The target was the metallothiol transferase FosB from Alkalicoccobacillus: MIQGLGHITFSVTNMARSVRFYQAILGASPTVHGEKTAYFEVAGLWIALNLEDGIPRKDIYDSYTHVAFSVRSQDLTRLRLLLESIDADILPGRNRSVEGEGDSIYFRDPDGHLLEFHTGNITQRKEHYKKTNPSLLTNFND

The starting design was a 68-residue minibinder: ERRYTLREVLRELVRSGLVRPGTSLEEAARSGGEIVASLIYLFESGSIDSISERALRRHIAEIREELR

The predicted pose of the binder on its target:
Amino acid sequence: MIQGLGHITFSVTNMARSVRFYQAILGASPTVHGEKTAYFEVAGLWIALNLEDGIPRKDIYDSYTHVAFSVRSQDLTRLRLLLESIDADILPGRNRSVEGEGDSIYFRDPDGHLLEFHTGNITQRKEHYKKTNPSLLTNFND
Amino acid sequence: ERRYTLREVLRELVRSGLVRPGTSLEEAARSGGEIVASLIYLFESGSIDSISERALRRHIAEIREELR
Repeated sequence: MIQGLGHITFSVTNMARSVRFYQAILGASPTVHGEKTAYFEVAGLWIALNLEDGIPRKDIYDSYTHVAFSVRSQDLTRLRLLLESIDADILPGRNRSVEGEGDSIYFRDPDGHLLEFHTGNITQRKEHYKKTNPSLLTNFND
Repeated sequence: ERRYTLREVLRELVRSGLVRPGTSLEEAARSGGEIVASLIYLFESGSIDSISERALRRHIAEIREELR
């Protein structure tokens, strides 16, 4: 039986650059740091960076596949300023508040991996769907 | 690629009329609004140690918007 999320690995082309990026956005130094590998341990997460230079990166930019980090609403302004201060690629269009869905900031890491700071949670999202699109809920129509 | 330390950022904020000359870091953080306070926090916590001119210009614009 699955016990939980073990880790997430990001493929990176420049270890020093990506360690600086993830150290900034995670607010922690790596606990394992070598030439080809870095690990961060924060908030019960194990985030891994693996050095893979010379591979194509185009398809990363075409995919909606992403990781969302849960953050508090009161920290969003500071986190946006952090992203701006490190010249992160912040994506427009989803930086809006929708009642019941929480707020989000979408951005890319230095290799184009899509990331999100998100204030909502799954319970809040399901309550929102009860009001707006109940057919999406698996326990709907009892 | 010009980069700005905390001291240099504060100097530019003073030049832009967004922070009063001679104000301490503590007073600037208390009185400067959420964006100035957050920038000082990010530098002092070690989350950043310098920013680009592009980032500085963006922050100046956002502080002006905050103050209206």

The site centred on a target helix carrying T77, R78, R80, L81, L82, E84 and S85, with D87 in the loop beyond. Its leucines offered a greasy patch bordered by charges, and the binder met it with helix 3, helix 4 and the loop between them. All structures and effects were computed, not measured, with each effect drawn from a comparison of predicted interfaces. Each mutant was judged against its parent, the best design up to that point.

The first mutant was I48L, at a binder loop residue that rested against target S85. Predicted affinity was lower. The leucine kept that contact and also reached target L82, so the contacts did not explain the loss. Isoleucine's branch near the backbone may simply have suited this loop better.

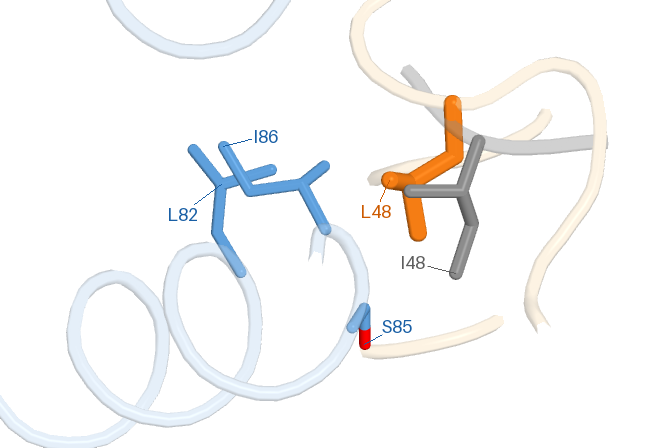
I48L near target L82, S85 and I86, with the old side chain gray, the new one orange and target residues blue. In every panel, a dashed line is a polar contact in that particular model; the text follows the consensus of the predictions, so the two can differ.

R3I/E34N/A55P changed a loop arginine that grazed target D87, a helix 3 glutamate lying against target T77, and a helix 4 alanine against target S85. The result was a large predicted loss. P55 still met S85, but I3 and N34 held no lasting contact, and two polar links disappeared: binder S52 to target D87 and binder E62 to target R80. Proline may have distorted helix 4, though its share could not be separated.

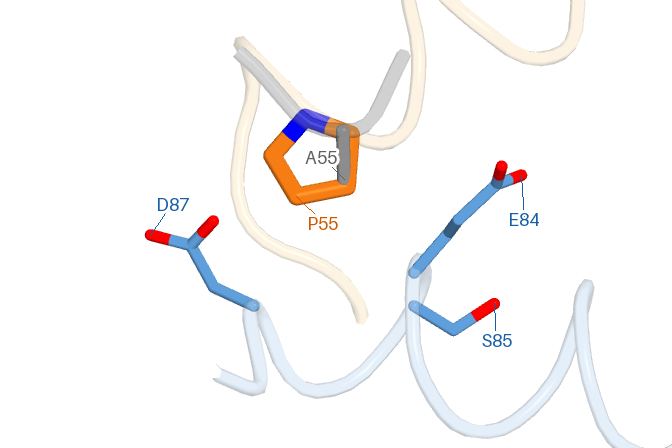
A55P beside target E84, S85 and D87.

A55K altered only the alanine facing target S85. Predicted affinity fell sharply, and the binder could no longer be placed with confidence. A lysine might seem well suited to the nearby target acids E84 and D87, but the helix probably sat too close to leave room for it.

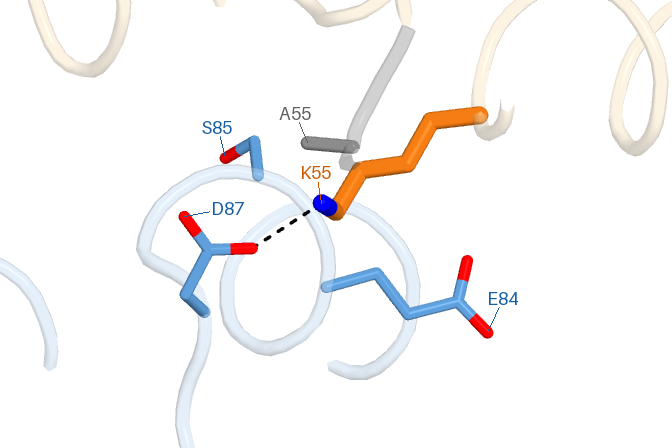
A55K with target E84, S85 and D87.

S52A removed the loop hydroxyl that hydrogen-bonded to target D87. This was expected to reduce affinity greatly, and no reliable binding arrangement emerged. Since alanine differs from serine by just one oxygen, that bond was probably an important anchor, although the hydroxyl may also have shaped the binder's loop.

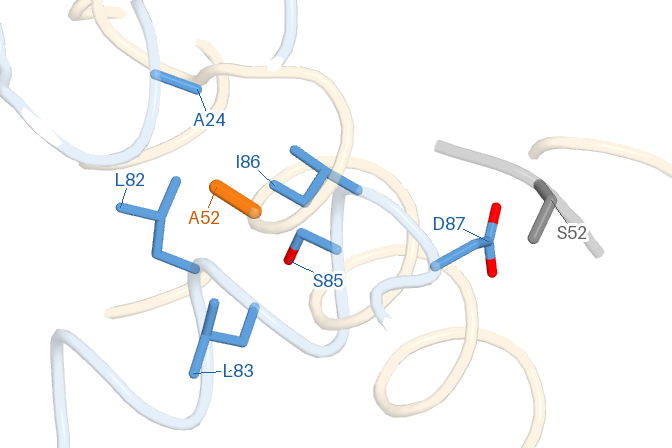
S52A overlaid on the parent's pose, near target S85, I86 and D87.

S47Q lengthened a loop residue that only brushed target A24 and L82. Predicted affinity increased, and this mutant became the parent. The glutamine hydrogen-bonded to the backbone of target A24 and lay against target G27. Its extra reach apparently let the binder grip a second segment of the target, where glycine leaves the main chain accessible.

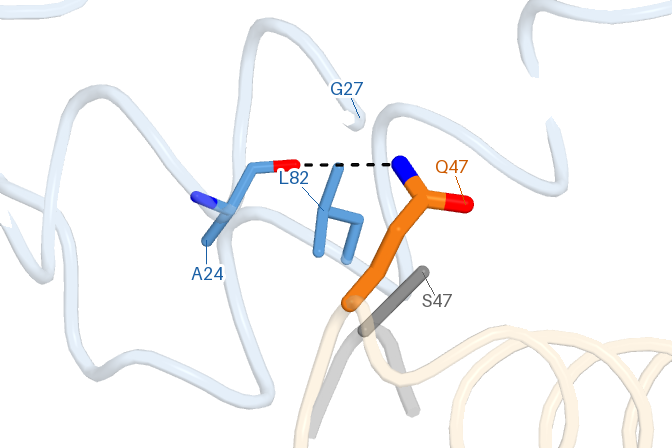
S47Q with target A24, G27 and L82.

Y41K/I51R/R58D replaced a helix 3 tyrosine against target R78, a loop isoleucine against target S85, and a helix 4 arginine against target E84. Predicted affinity was far lower, with the binder's position left uncertain. K41 and D58 would each have faced a like charge, and R51 put a charge at a packing position. Any of these could have contributed.

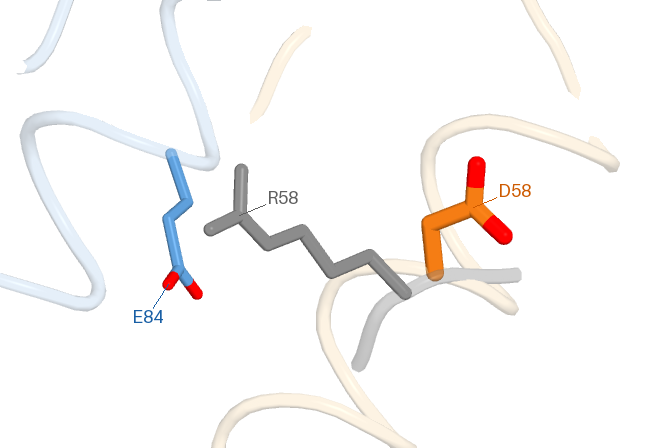
R58D overlaid on the parent's pose, beside target E84.

L42M changed the helix 3 leucine that spanned target R78, L81 and L82. It gave a predicted loss. Methionine retained both leucines but let go of R78. Binder Q47 picked up target L82 while losing G27, and binder E34 and S38 lost their packing against target T77 and R78, respectively. Leucine's compact fork seemed to seat the helix better than a flexible chain did.

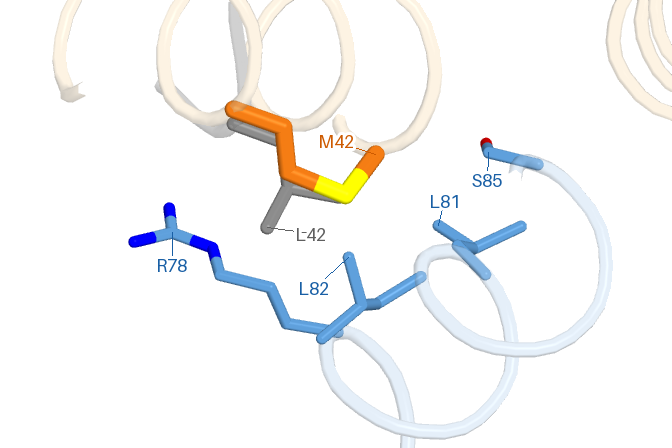
L42M among target R78, L81, L82 and S85.

I35W/L42E/Q47I combined edits to the helix 3 isoleucine on target L81, the central leucine on target R78, L81 and L82, and the glutamine reaching target A24 and G27. Predicted affinity decreased steeply, and no trustworthy complex was obtained. Plausible causes included crowding by tryptophan, a carboxylate forced against the target's leucines, and isoleucine's inability to make the glutamine's hydrogen bond.

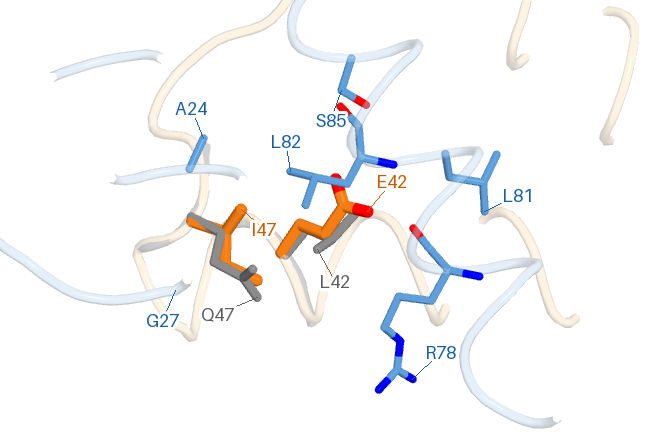
L42E and Q47I overlaid on the parent's pose, with target A24, G27, R78, L81 and L82.

In I48N/R54I/A55P, binder I48 and A55 had both leaned on target S85, while R54 in helix 4 had skimmed target D87. A large predicted loss followed, without a dependable placement. Proline in the helix was again a suspect, but so were the loss of nonpolar packing at 48 and of a positive charge near D87.

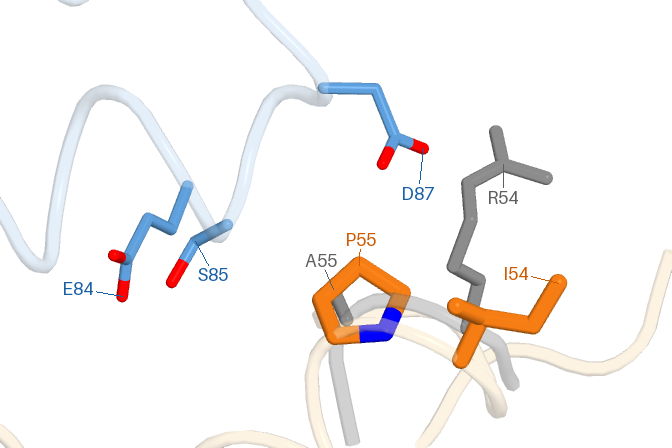
A55P and R54I near target E84, S85 and D87.

I35Y/Y41W/R54K changed the residues lying against target L81, lying against target R78 and just reaching target D87. Predicted affinity was lower. Y35 kept L81, added target T77 and hydrogen-bonded to target R80, while W41 and K54 had the same partners as before. Binder S38, however, lost its hydrogen bond to R78. The larger rings may have nudged helix 3 at a cost their new contacts did not repay.

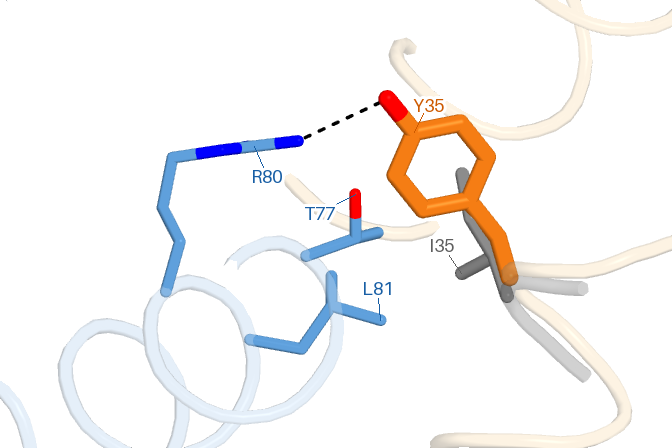
I35Y with target T77, R80 and L81.

S38L/Y41D/S50D replaced a helix 3 serine that touched and hydrogen-bonded to target R78, the tyrosine against that same arginine, and a loop serine at the fringe of target S85. The combination was expected to enhance affinity, and all three edits passed into the new parent. L38 covered target T77, R78 and L81, D41 formed a salt bridge with R78, and D50 stayed peripheral. Binder S45 and Q47 also gained hydrogen bonds to R78, and Q47 settled against target L82, while binder E34 eased off T77.

This suggested a division of labour suited to arginine, with leucine against its nonpolar stem and polar partners around its charged tip. No edit was tested alone, so the credit belonged to the set.

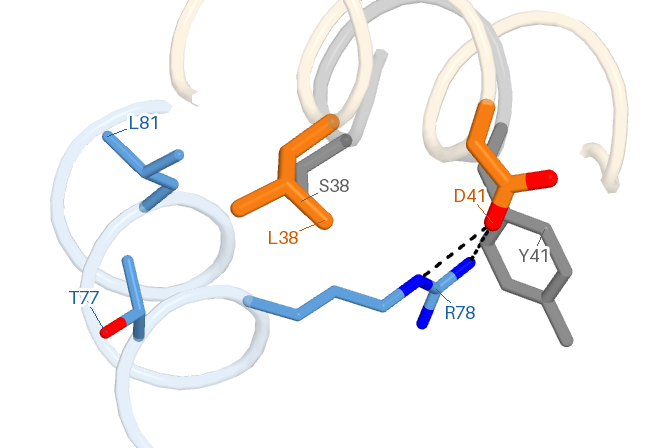
S38L and Y41D facing target T77, R78 and L81.

E34Q removed the charge from a residue that by then only grazed target T77. Predicted affinity was essentially unchanged, and the parent was kept. The glutamine made the same marginal contact, suggesting that charge mattered little at this edge.

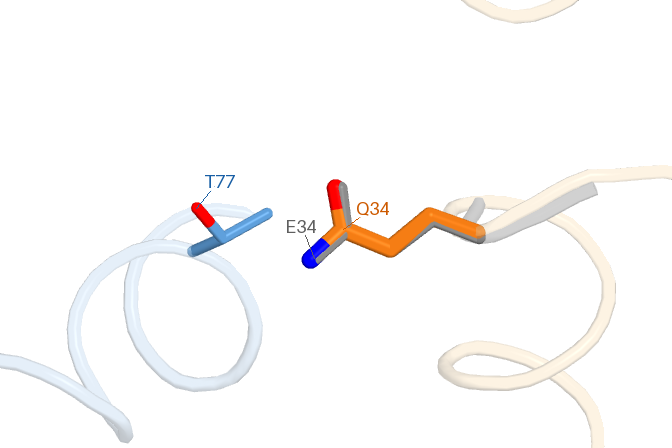
E34Q beside target T77.

I35V/L38F/E62I altered the isoleucine on target L81, the leucine across target T77, R78 and L81, and the helix 4 glutamate that paired with target R80 while sitting near the like charge of target E84. Predicted affinity dropped a long way. V35 and I62 both touched L81, and F38 traded T77 for target L82. The R80 salt bridge was gone, binder L42 lost R78 and L81, and binder S45 lost its bond to R78, although the backbone of binder G46 gained one to target Q23. The phenyl ring may have displaced L42, and the missing salt bridge offered another explanation.

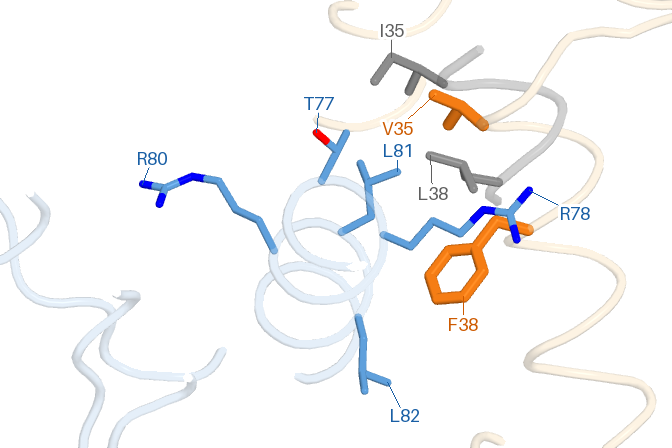
L38F and I35V with target T77, R78, R80, L81 and L82.

L38F/I48Y/A55I enlarged the leucine over target T77, R78 and L81 along with two residues against target S85. Predicted affinity was much lower, and the docking became uncertain. Extra bulk at three close contacts probably held the surfaces apart, in keeping with the earlier A55K result.

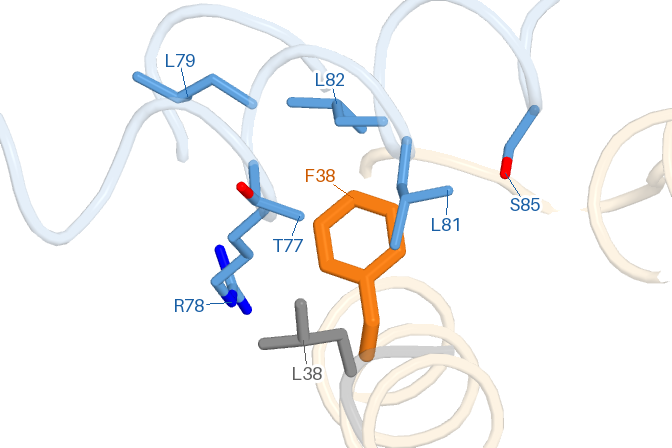
L38F overlaid on the parent's pose, among target T77, R78, L81 and L82.

I35M/I48S/S52K changed the binder's contacts with target L81 and S85 and its hydrogen bond to target D87. This produced a large predicted loss and no convincing bound structure. Lysine could in principle pair with D87, but its length may have been a poor substitute for serine's short reach. The two isoleucine edits could also have mattered.

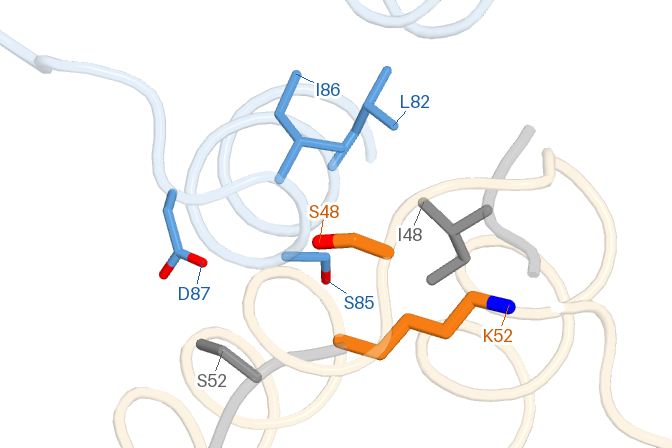
I48S and S52K overlaid on the parent's pose, near target L82, S85, I86 and D87.

L42W returned to the leucine spanning target R78, L81 and L82. Predicted affinity decreased. Like methionine, tryptophan kept the two leucines and lost R78. Binder S45 and Q47 also lost their bonds to R78, and binder L38 left target T77. New contacts from binder G46 to target Q23 and from binder Q47 to target A24 apparently did not compensate. Shape seemed to matter here beyond hydrophobicity alone.

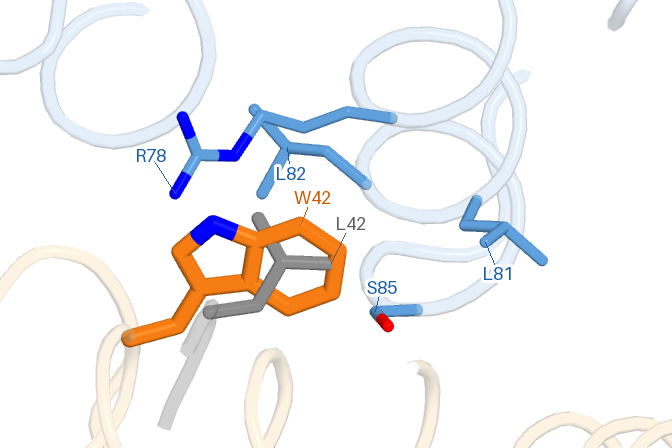
L42W among target R78, L81, L82 and S85.

Q47F/H59Y/E62T replaced the glutamine linking target A24, G27, R78 and L82, the helix 4 histidine that touched target L81 and E84 and hydrogen-bonded to target S85, and the glutamate paired with target R80. It was expected to reduce affinity substantially. F47 spread over target Q23, A24, G27 and A28 but made no hydrogen bonds. Y59 kept L81 and S85 and added a bond to the L81 backbone while leaving E84, and T62 had no stable partner. The aromatic contacts probably could not offset the polar links lost at 47 and 62.

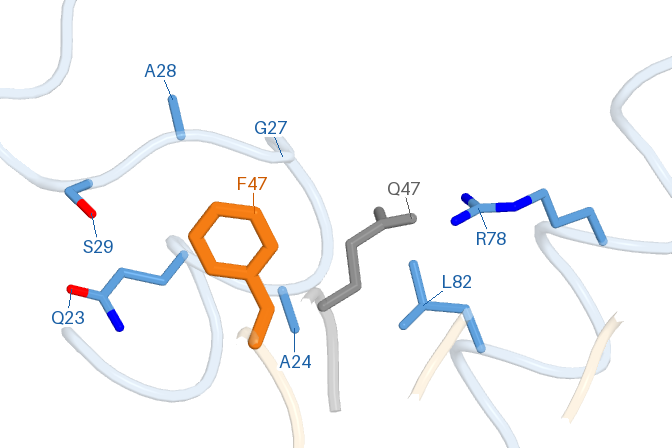
Q47F with target Q23, A24, G27, A28, R78 and L82.

The best design overall carried S38L/Y41D/S47Q/S50D, with a confidently modelled interface and far higher predicted affinity than the start: ERRYTLREVLRELVRSGLVRPGTSLEEAARSGGEIVALLIDLFESGQIDDISERALRRHIAEIREELR

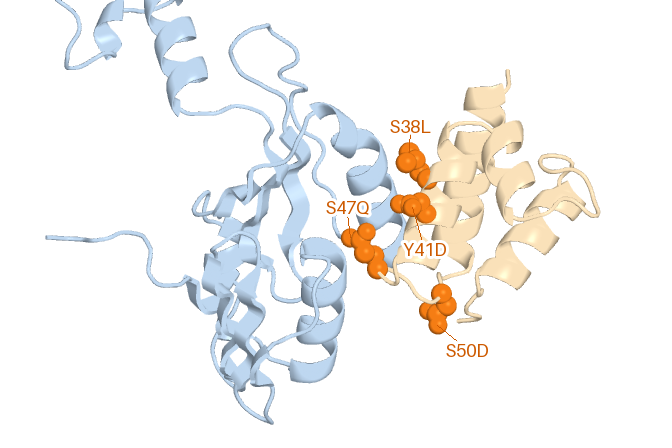
The final complex, with the target pale blue, the binder pale orange and side chains that differ from the start as orange spheres.

For this target, the predictions favored a close-fitting aliphatic core of binder I35, L38 and L42 over target L81 and its neighbours, with leucine preferred at 42. Around target R78 they favored an acid at 41, supported by hydrogen bonds from binder S45 and Q47, a glutamine long enough also to reach the target's A24 backbone. Target S85 was best met by binder I48, I51, a small A55 and the hydrogen-bonding H59. Serine at 52 for target D87 appeared especially important, while binder R58 and E62 complemented target E84 and R80, though neither was tested alone. Position 34 tolerated losing its charge.

The predictions disfavored a long side chain at 55 and removal of the hydroxyl at 52. On the weaker evidence of combined edits, they also argued against aromatic bulk at 38, proline in helix 4, charges in the core, like charges facing each other, and trading polar anchors for more nonpolar surface.